Side-chain changes in a minibinder against a secreted actinomycete protein

The site on this secreted protein from Actinomycetes mixes exposed aromatic rings with acidic and basic side chains. A binder must cover the rings while finding suitable partners for the charges it brings close. All structures and outcomes here are computed predictions, with no experimental check.

Target sequence: MPAGTVSAAGAGTTTAGAVTADDTPPPAVEDFAYPEADRIFKERGIKLKSGDGHILLATCDSRPGLLEVNARGMSTTDPVGHGRFCFQVTGATGRLSLELPSVYGAKGNDYAVRVDMQTGTEAKSFDVQKNKWTPVGETADPQERVFTLLEITATA

Starting binder, 67 residues: NEIVEEMIKIVKEKLKIAKEMRNIVFEKILEGDTEELEKLMRIVQEIIYNLDARLEELEEILEELNQ

A model of the two together, with the target as the first chain:
Amino acid sequence: MPAGTVSAAGAGTTTAGAVTADDTPPPAVEDFAYPEADRIFKERGIKLKSGDGHILLATCDSRPGLLEVNARGMSTTDPVGHGRFCFQVTGATGRLSLELPSVYGAKGNDYAVRVDMQTGTEAKSFDVQKNKWTPVGETADPQERVFTLLEITATA
Amino acid sequence: NEIVEEMIKIVKEKLKIAKEMRNIVFEKILEGDTEELEKLMRIVQEIIYNLDARLEELEEILEELNQ
């Protein structure tokens, strides 16, 4: 992971620009390619595409406050994690674009977390209950369809 | 064809039972979530995944036999 890319994406860089009176909402959230994404996909079977640096893959059980996402059928593609993926969430808001097939549940943290998922051509969003295991995707679908996780958003 | 159809029937019955187990584990999580219940959920979801995979294989075989 390039040190310069990560260090430049810190939350403390928001001191620029007191644009007044004429403000419109910023047209885009800061969005950066996820560092080491190809290596992580090779090792863990999760495609980490881009994000604002506030939702980062972390070792499960390594600290309190991690968001956990559960995917099934990962025995060969995630031999170390067995489909258990954990994320450190920081800042006031966070966004991560990713691709993780067969996600069926999430264990929330103190953030208000939403997961955007897709089955075939149909998209659905699920709200993850704070600090509780929450069914998402197939487990929450009346038709029990398999869903791919495509985006995580978090608000403090 | 008949053997494959019977195998499909058996796998579907096992899949129904596994999904009932998943629902029971979730109801227990709602009553009081624990790390052990979350682990049981991961186990039952892998059982369901494996049964789904076998069902897909058997259905593909049956389709080929019916050509």
């Amino acid at each position: 992971m390039p040190a310069g890319t990560v260090s430049a994406a810190g939350a403390g860089t928001t001191t620029a620009g007191a644009v007044t009176a004429d403000d419109t909402p910023p047209p885009a959230v800061e969005d950066f390619a996820y560092p080491e994404a190809d290596r992580i996909f090779k090792e863990r079977g999760i495609k980490l595409k881009s994000g604002d640096g506030h939702i980062l893959l972390a070792t499960c059980d390594s600290r309190p406050g991690l968001l956990e996402v559960n995917a099934r059928g990962m025995s060969t593609t995630d031999p170390v994690g067995h489909g258990r993926f954990c994320f450190q969430v920081t800042g006031a808001t966070g966004r991560l674009s990713l691709e993780l097939p067969s996600v069926y549940g999430a264990k929330g943290n103190d953030y208000a977390v939403r997961v955007d998922m897709q089955t075939g051509t149909e998209a659905k969003s699920f709200d993850v209950q704070k600090n509780k295991w929450t069914p998402v995707g197939e487990t929450a679908d009346p038709q029990e369809r398999v869903f791919t996780l495509l985006e995580i958003t978090a608000t403090a | 064809n008949e053997i494959v159809e019977e195998m499909i029937k058996i796998v579907k019955e096992k899949l129904k039972i596994a999904k009932e187990m998943r629902n029971i584990v979730f109801e227990k999580i709602l009553e009081g979530d624990t790390e052990e219940l979350e682990k049981l959920m991961r186990i039952v979801q892998e059982i369901i995944y494996n049964l789904d995979a076998r069902l897909e294989e058997l259905e593909e075989i049956l389709e080929e036999l019916n050509q």

The binder presents two helices and their connecting loop. Its Phe26, Ile29, Glu38 and Met41 lie against target Trp133, while its charged residues pair with target Glu68, Arg72, Lys107 and Glu144. Each variant is made from, and compared with, the best design so far.

With D33S+E38Q, predicted binding deteriorates sharply. Binder Asp33 in the loop and Glu38 in the second helix both formed salt bridges with target Lys107. Ser33 makes no lasting contact, Gln38 hydrogen-bonds to target Trp133, and the binder shifts, losing its bridges to Glu144. Leaving Lys107 without an acidic partner is a likely cause.

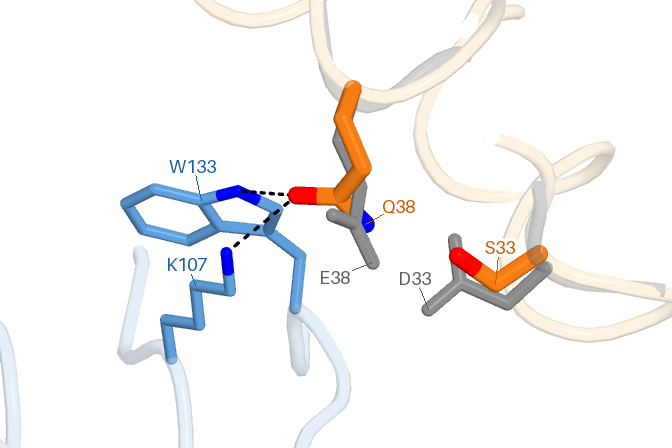
D33S+E38Q near target Lys107 and Trp133, with old side chains gray, new ones orange and target residues blue. These views use one predicted model apiece and draw its polar contacts as dashes; the text goes by what most predictions agree on, which may be fewer bonds.

Given I29K+R42F, the binder will likely bind far worse. Ile29 in the first helix rested on target Trp133, and Arg42 in the second paired with target Glu68. No reliable pose emerges, so either the added charge or the removed one could be responsible.

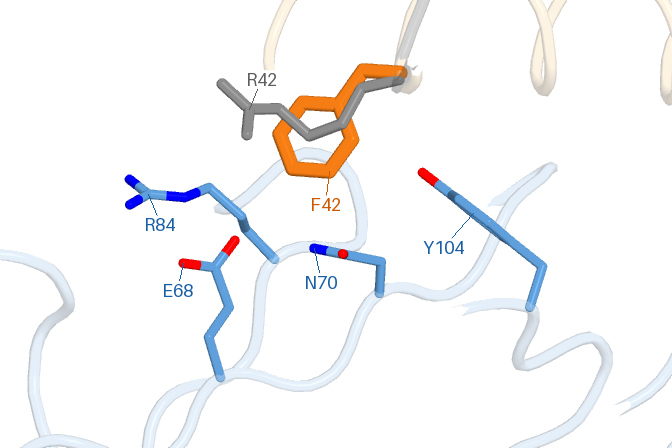
I29K+R42F overlaid on the earlier pose, with target Glu68, Asn70, Arg84 and Tyr104.

Modelled engagement of the target falls steeply with R42E. Binder Arg42 bridged to target Glu68 and lay against Arg84 despite their like charges. Glu42 keeps neither contact, and the binder docks differently. An acid might seem to suit Arg84, but repulsion from Glu68 may outweigh that attraction.

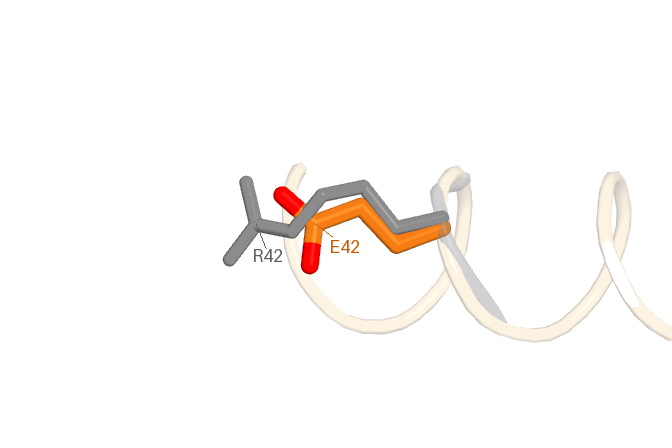
R42E, with the old binder overlaid on the new pose.

N23D+F26Q yields a stronger predicted binder and is carried forward. Both positions are in the first helix. Phe26 lay on target Trp133 and Pro135; Gln26 keeps Pro135, reaches Thr139 and hydrogen-bonds to its backbone, while binder Gln45 gives up its own bond to Thr139. Asp23 sits near the like-charged target Glu144, where Asn23 had no contact. The new backbone bond could explain the gain, although neither mutation is tested alone.

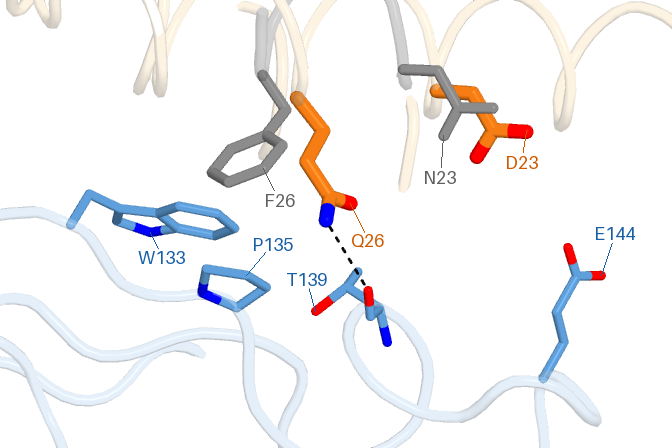
N23D+F26Q with target Trp133, Pro135, Thr139 and Glu144.

Variant R42F+E46H shows a large loss of predicted affinity. In the second helix, Arg42 lay against target Arg84, while Glu46 lay along target Arg72 and hydrogen-bonded to the Gly73 backbone. Rings replace both flexible, charged side chains, and no dependable pose remains to separate their effects.

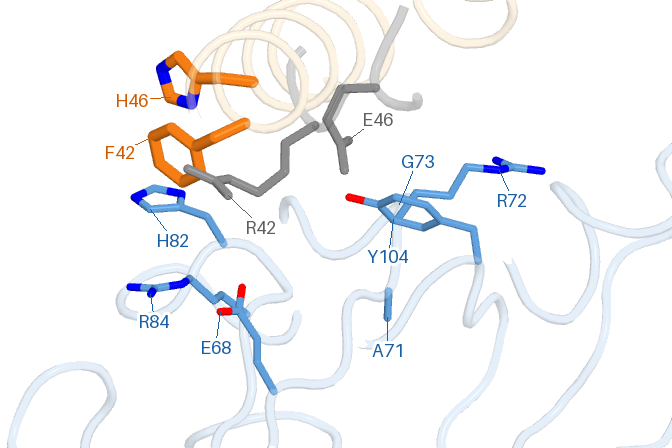
R42F+E46H with target Glu68, Arg72, Gly73 and Arg84.

For E46Q, computed binding drops markedly, and the binder cannot be placed with confidence. Glutamine nearly matches glutamate in shape and can still form hydrogen bonds. This suggests that the negative charge itself matters beside target Arg72 and the Gly73 backbone.

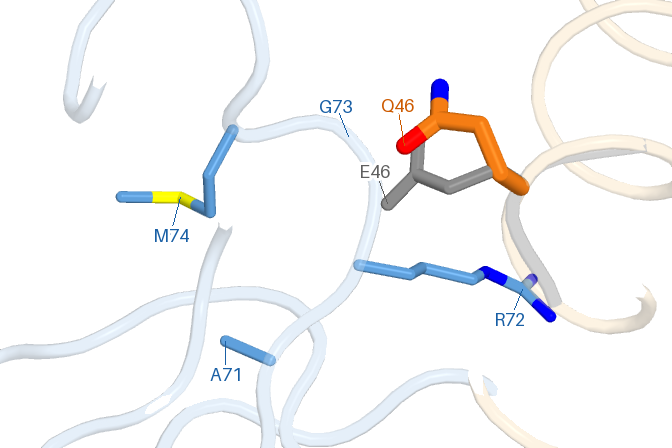
E46Q overlaid on the earlier pose, with target Ala71, Arg72, Gly73 and Met74.

If the binder receives Q45M, it is expected to bind better, and this variant becomes the best design so far. Gln45, in the second helix, hydrogen-bonded to target Arg72 and touched Tyr104. Met45 gives up that bond but fits against Arg72, Tyr104, Glu138 and Thr139. A flexible nonpolar chain probably suits the ring and the carbon portions of these residues. Elsewhere, binder Asp23 no longer approaches Glu144, though Arg22 loses a bridge to Glu138 and Met41 leaves Tyr104.

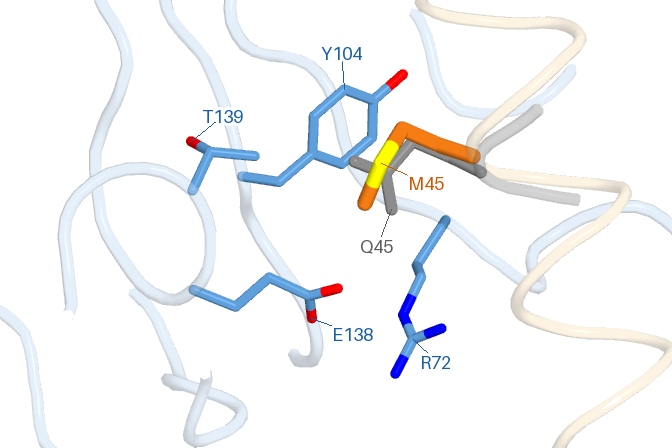
Q45M with target Arg72, Tyr104, Glu138 and Thr139.

Predicted engagement wanes greatly with E46R, which gives no credible pose. The binder acid that met target Arg72 and Gly73 becomes a longer, positive side chain. Repulsion from Arg72 probably compounds the loss of the carboxylate.

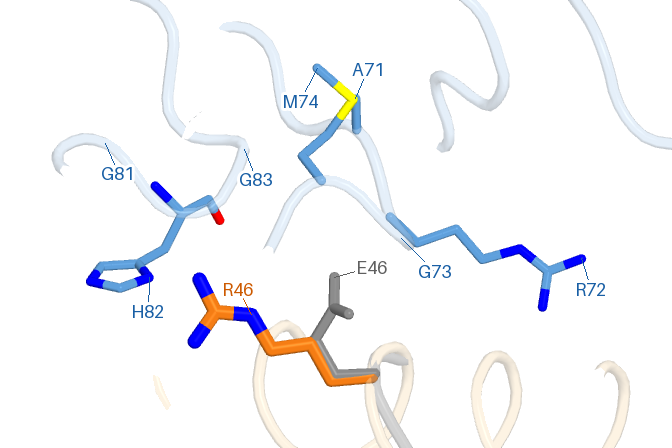
E46R overlaid on the earlier pose, with target Arg72, Gly73, Met74 and His82.

K19F+M45F makes the binder much weaker in the prediction. Lys19, in the first helix, formed a salt bridge with target Glu144. The binder now adopts another pose, with Phe19 on target Arg72, Tyr104 and Thr139, roughly where Met45 had been, and Phe45 on Asn70, Tyr104 and Trp133. The lost bridge, the rigid rings or both may drive this rearrangement.

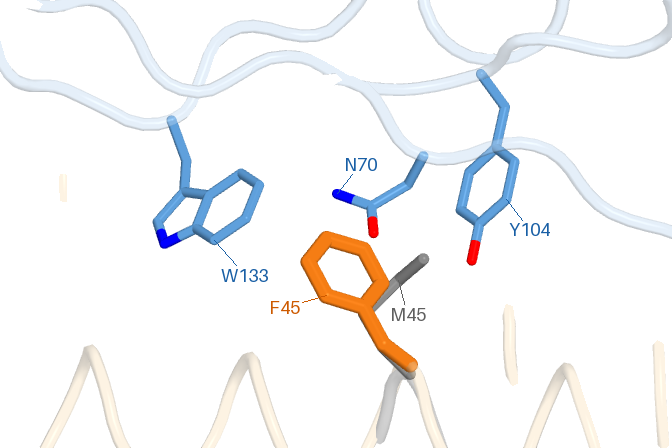
M45F with target Asn70, Tyr104 and Trp133, the old binder overlaid on the new pose.

Variant E46D has about the same predicted affinity and is not adopted. The shorter Asp46 no longer lies along target Arg72 but retains the hydrogen bond to the Gly73 backbone. Set beside glutamine and arginine, this implies that the position needs a carboxylate more than a particular length.

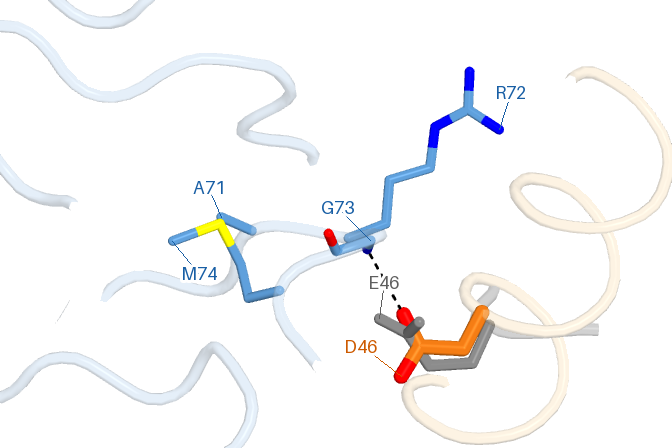
E46D with target Ala71, Arg72, Gly73 and Met74.

With E38V+E46K, modelled binding deteriorates severely and the pose becomes uncertain. Binder Glu38 paired with target Lys107 and touched Trp133, and valine cannot supply that salt bridge. Lysine at 46 reverses the charge facing target Arg72, as arginine did, which may be enough by itself.

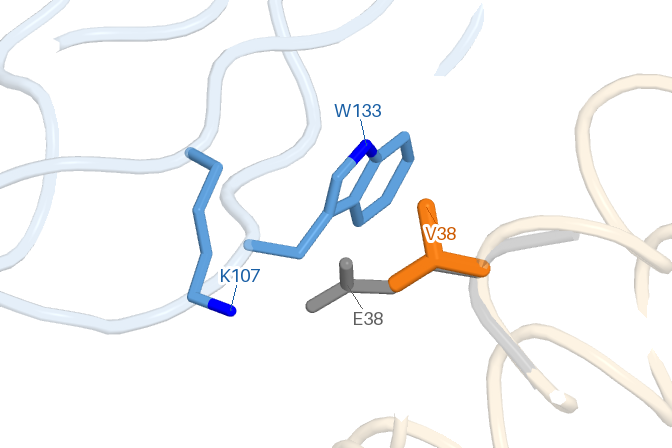
E38V overlaid on the earlier pose, with target Lys107 and Trp133.

Given K14Q+V44I, the binder will likely bind much as before, so the mutations are not kept. Neither position, one in each helix, has a steady target contact before or after. Binder Met45 loses touch with target Glu138, apparently at little cost.

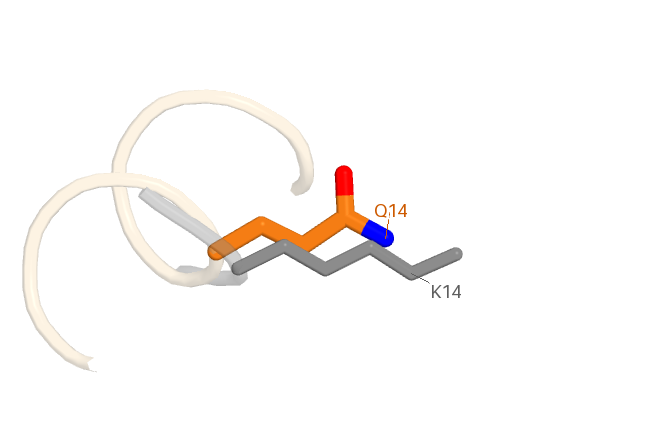
K14Q, with no target residue near enough to draw.

Computed engagement is essentially unchanged by E35D, which is also set aside. This second-helix residue stays acidic and makes no persistent target contact at either length.

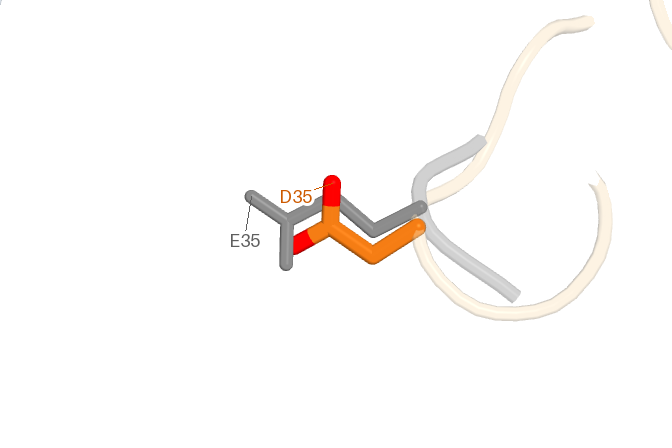
E35D, with no target residue near enough to draw.

D33E+M45W leaves a far weaker predicted binder. Glu33 preserves the loop's salt bridge to target Lys107 and hydrogen bond to the Trp133 backbone, and adds packing on Lys132 and Trp133. Trp45 touches the same target residues as Met45. However, binder Gln26 loses its bond to Thr139, and Asp52 nears the like-charged target Glu138. The bulky indole may nudge the helices, but the contacts do not fully explain so large a loss.

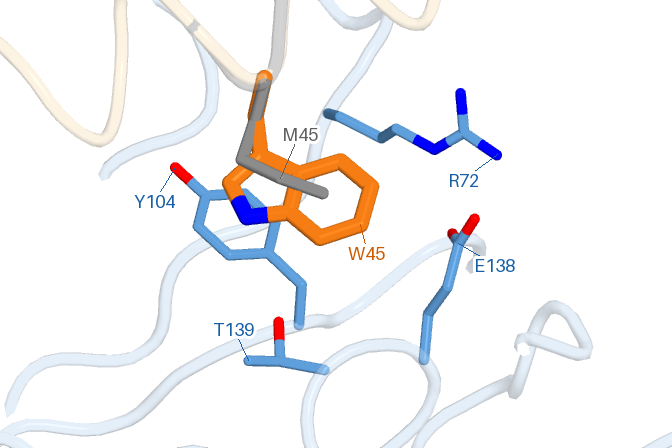
M45W with target Arg72, Tyr104, Glu138 and Thr139.

Variant I3M+D52E gains predicted affinity and is carried forward. Binder position 3 stays out of contact, while Glu52 in the second helix keeps the salt bridge that Asp52 made to target Arg72. The longer chain might reach Arg72 more comfortably, but the contacts are unchanged and neither mutation can be credited alone.

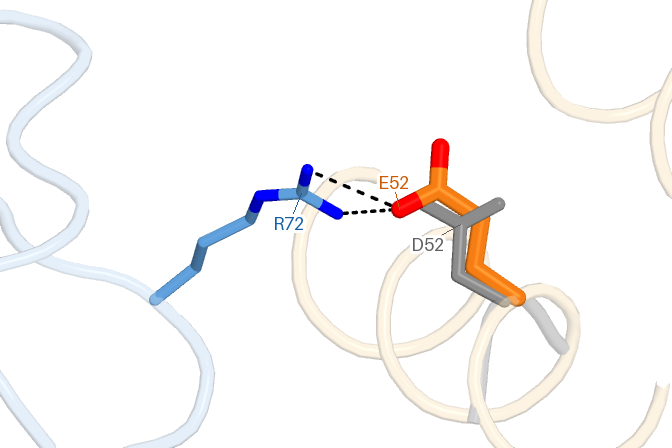
D52E with target Arg72.

For K19L+I29E, predicted binding falls heavily, with no trustworthy pose. Leucine cannot replace the bridge from binder Lys19 to target Glu144, and glutamate puts a charge where Ile29 covered target Trp133. Either first-helix change could be costly.

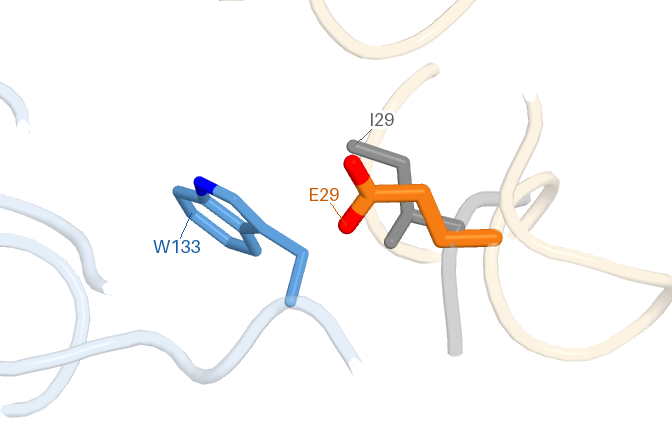
I29E overlaid on the earlier pose, with target Trp133.

With R42E+E46F, the binder will likely bind far worse, and again it finds no settled pose. The variant reverses the charge that paired with target Glu68 and removes the carboxylate beside Arg72 and Gly73. Both effects agree with the earlier single mutations at these positions.

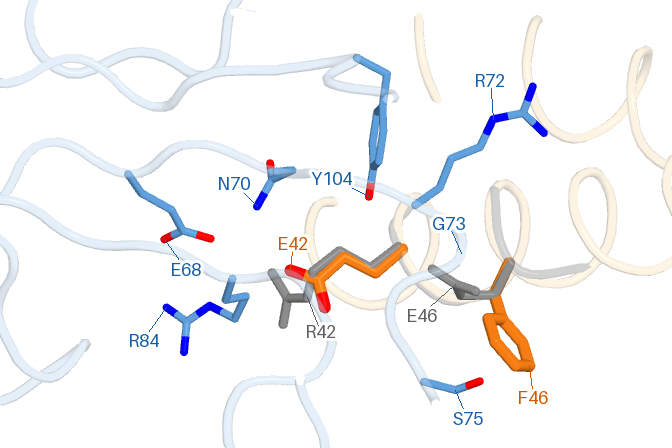
R42E+E46F overlaid on the earlier pose, with target Glu68, Arg72, Gly73 and Arg84.

The best design overall carries I3M+N23D+F26Q+Q45M+D52E. It is predicted to bind far better than the starting design, with a confidently modelled interface.

Final sequence: NEMVEEMIKIVKEKLKIAKEMRDIVQEKILEGDTEELEKLMRIVMEIIYNLEARLEELEEILEELNQ

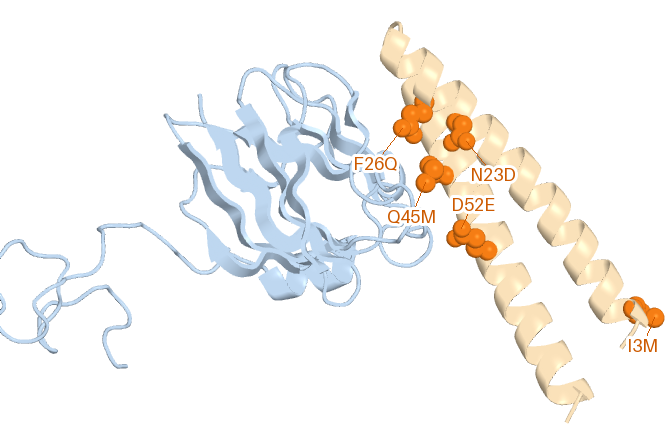
The final complex, with the target pale blue, the binder pale orange and side chains that differ from the start as orange spheres.

For this target, the predictions favor a binder that matches the charges around a compact nonpolar contact. The clearest preferences, from single mutations, lie in the second helix: arginine over glutamate at 42 opposite target Glu68, methionine over glutamine at 45 against Arg72 and Tyr104, and an acid of either length at 46 beside the Gly73 backbone.

Paired mutations give less direct support for acids at binder positions 33 and 38 facing target Lys107, lysine at 19 facing Glu144, glutamine at 26 bonding to the Thr139 backbone, and glutamate at 52 facing Arg72. Nonpolar Ile29, alongside the untested Met41, covers target Trp133. The predictions argue against neutralizing or reversing the charges at 42 and 46 and, more tentatively, against a charge at 29 or an aromatic ring at 45.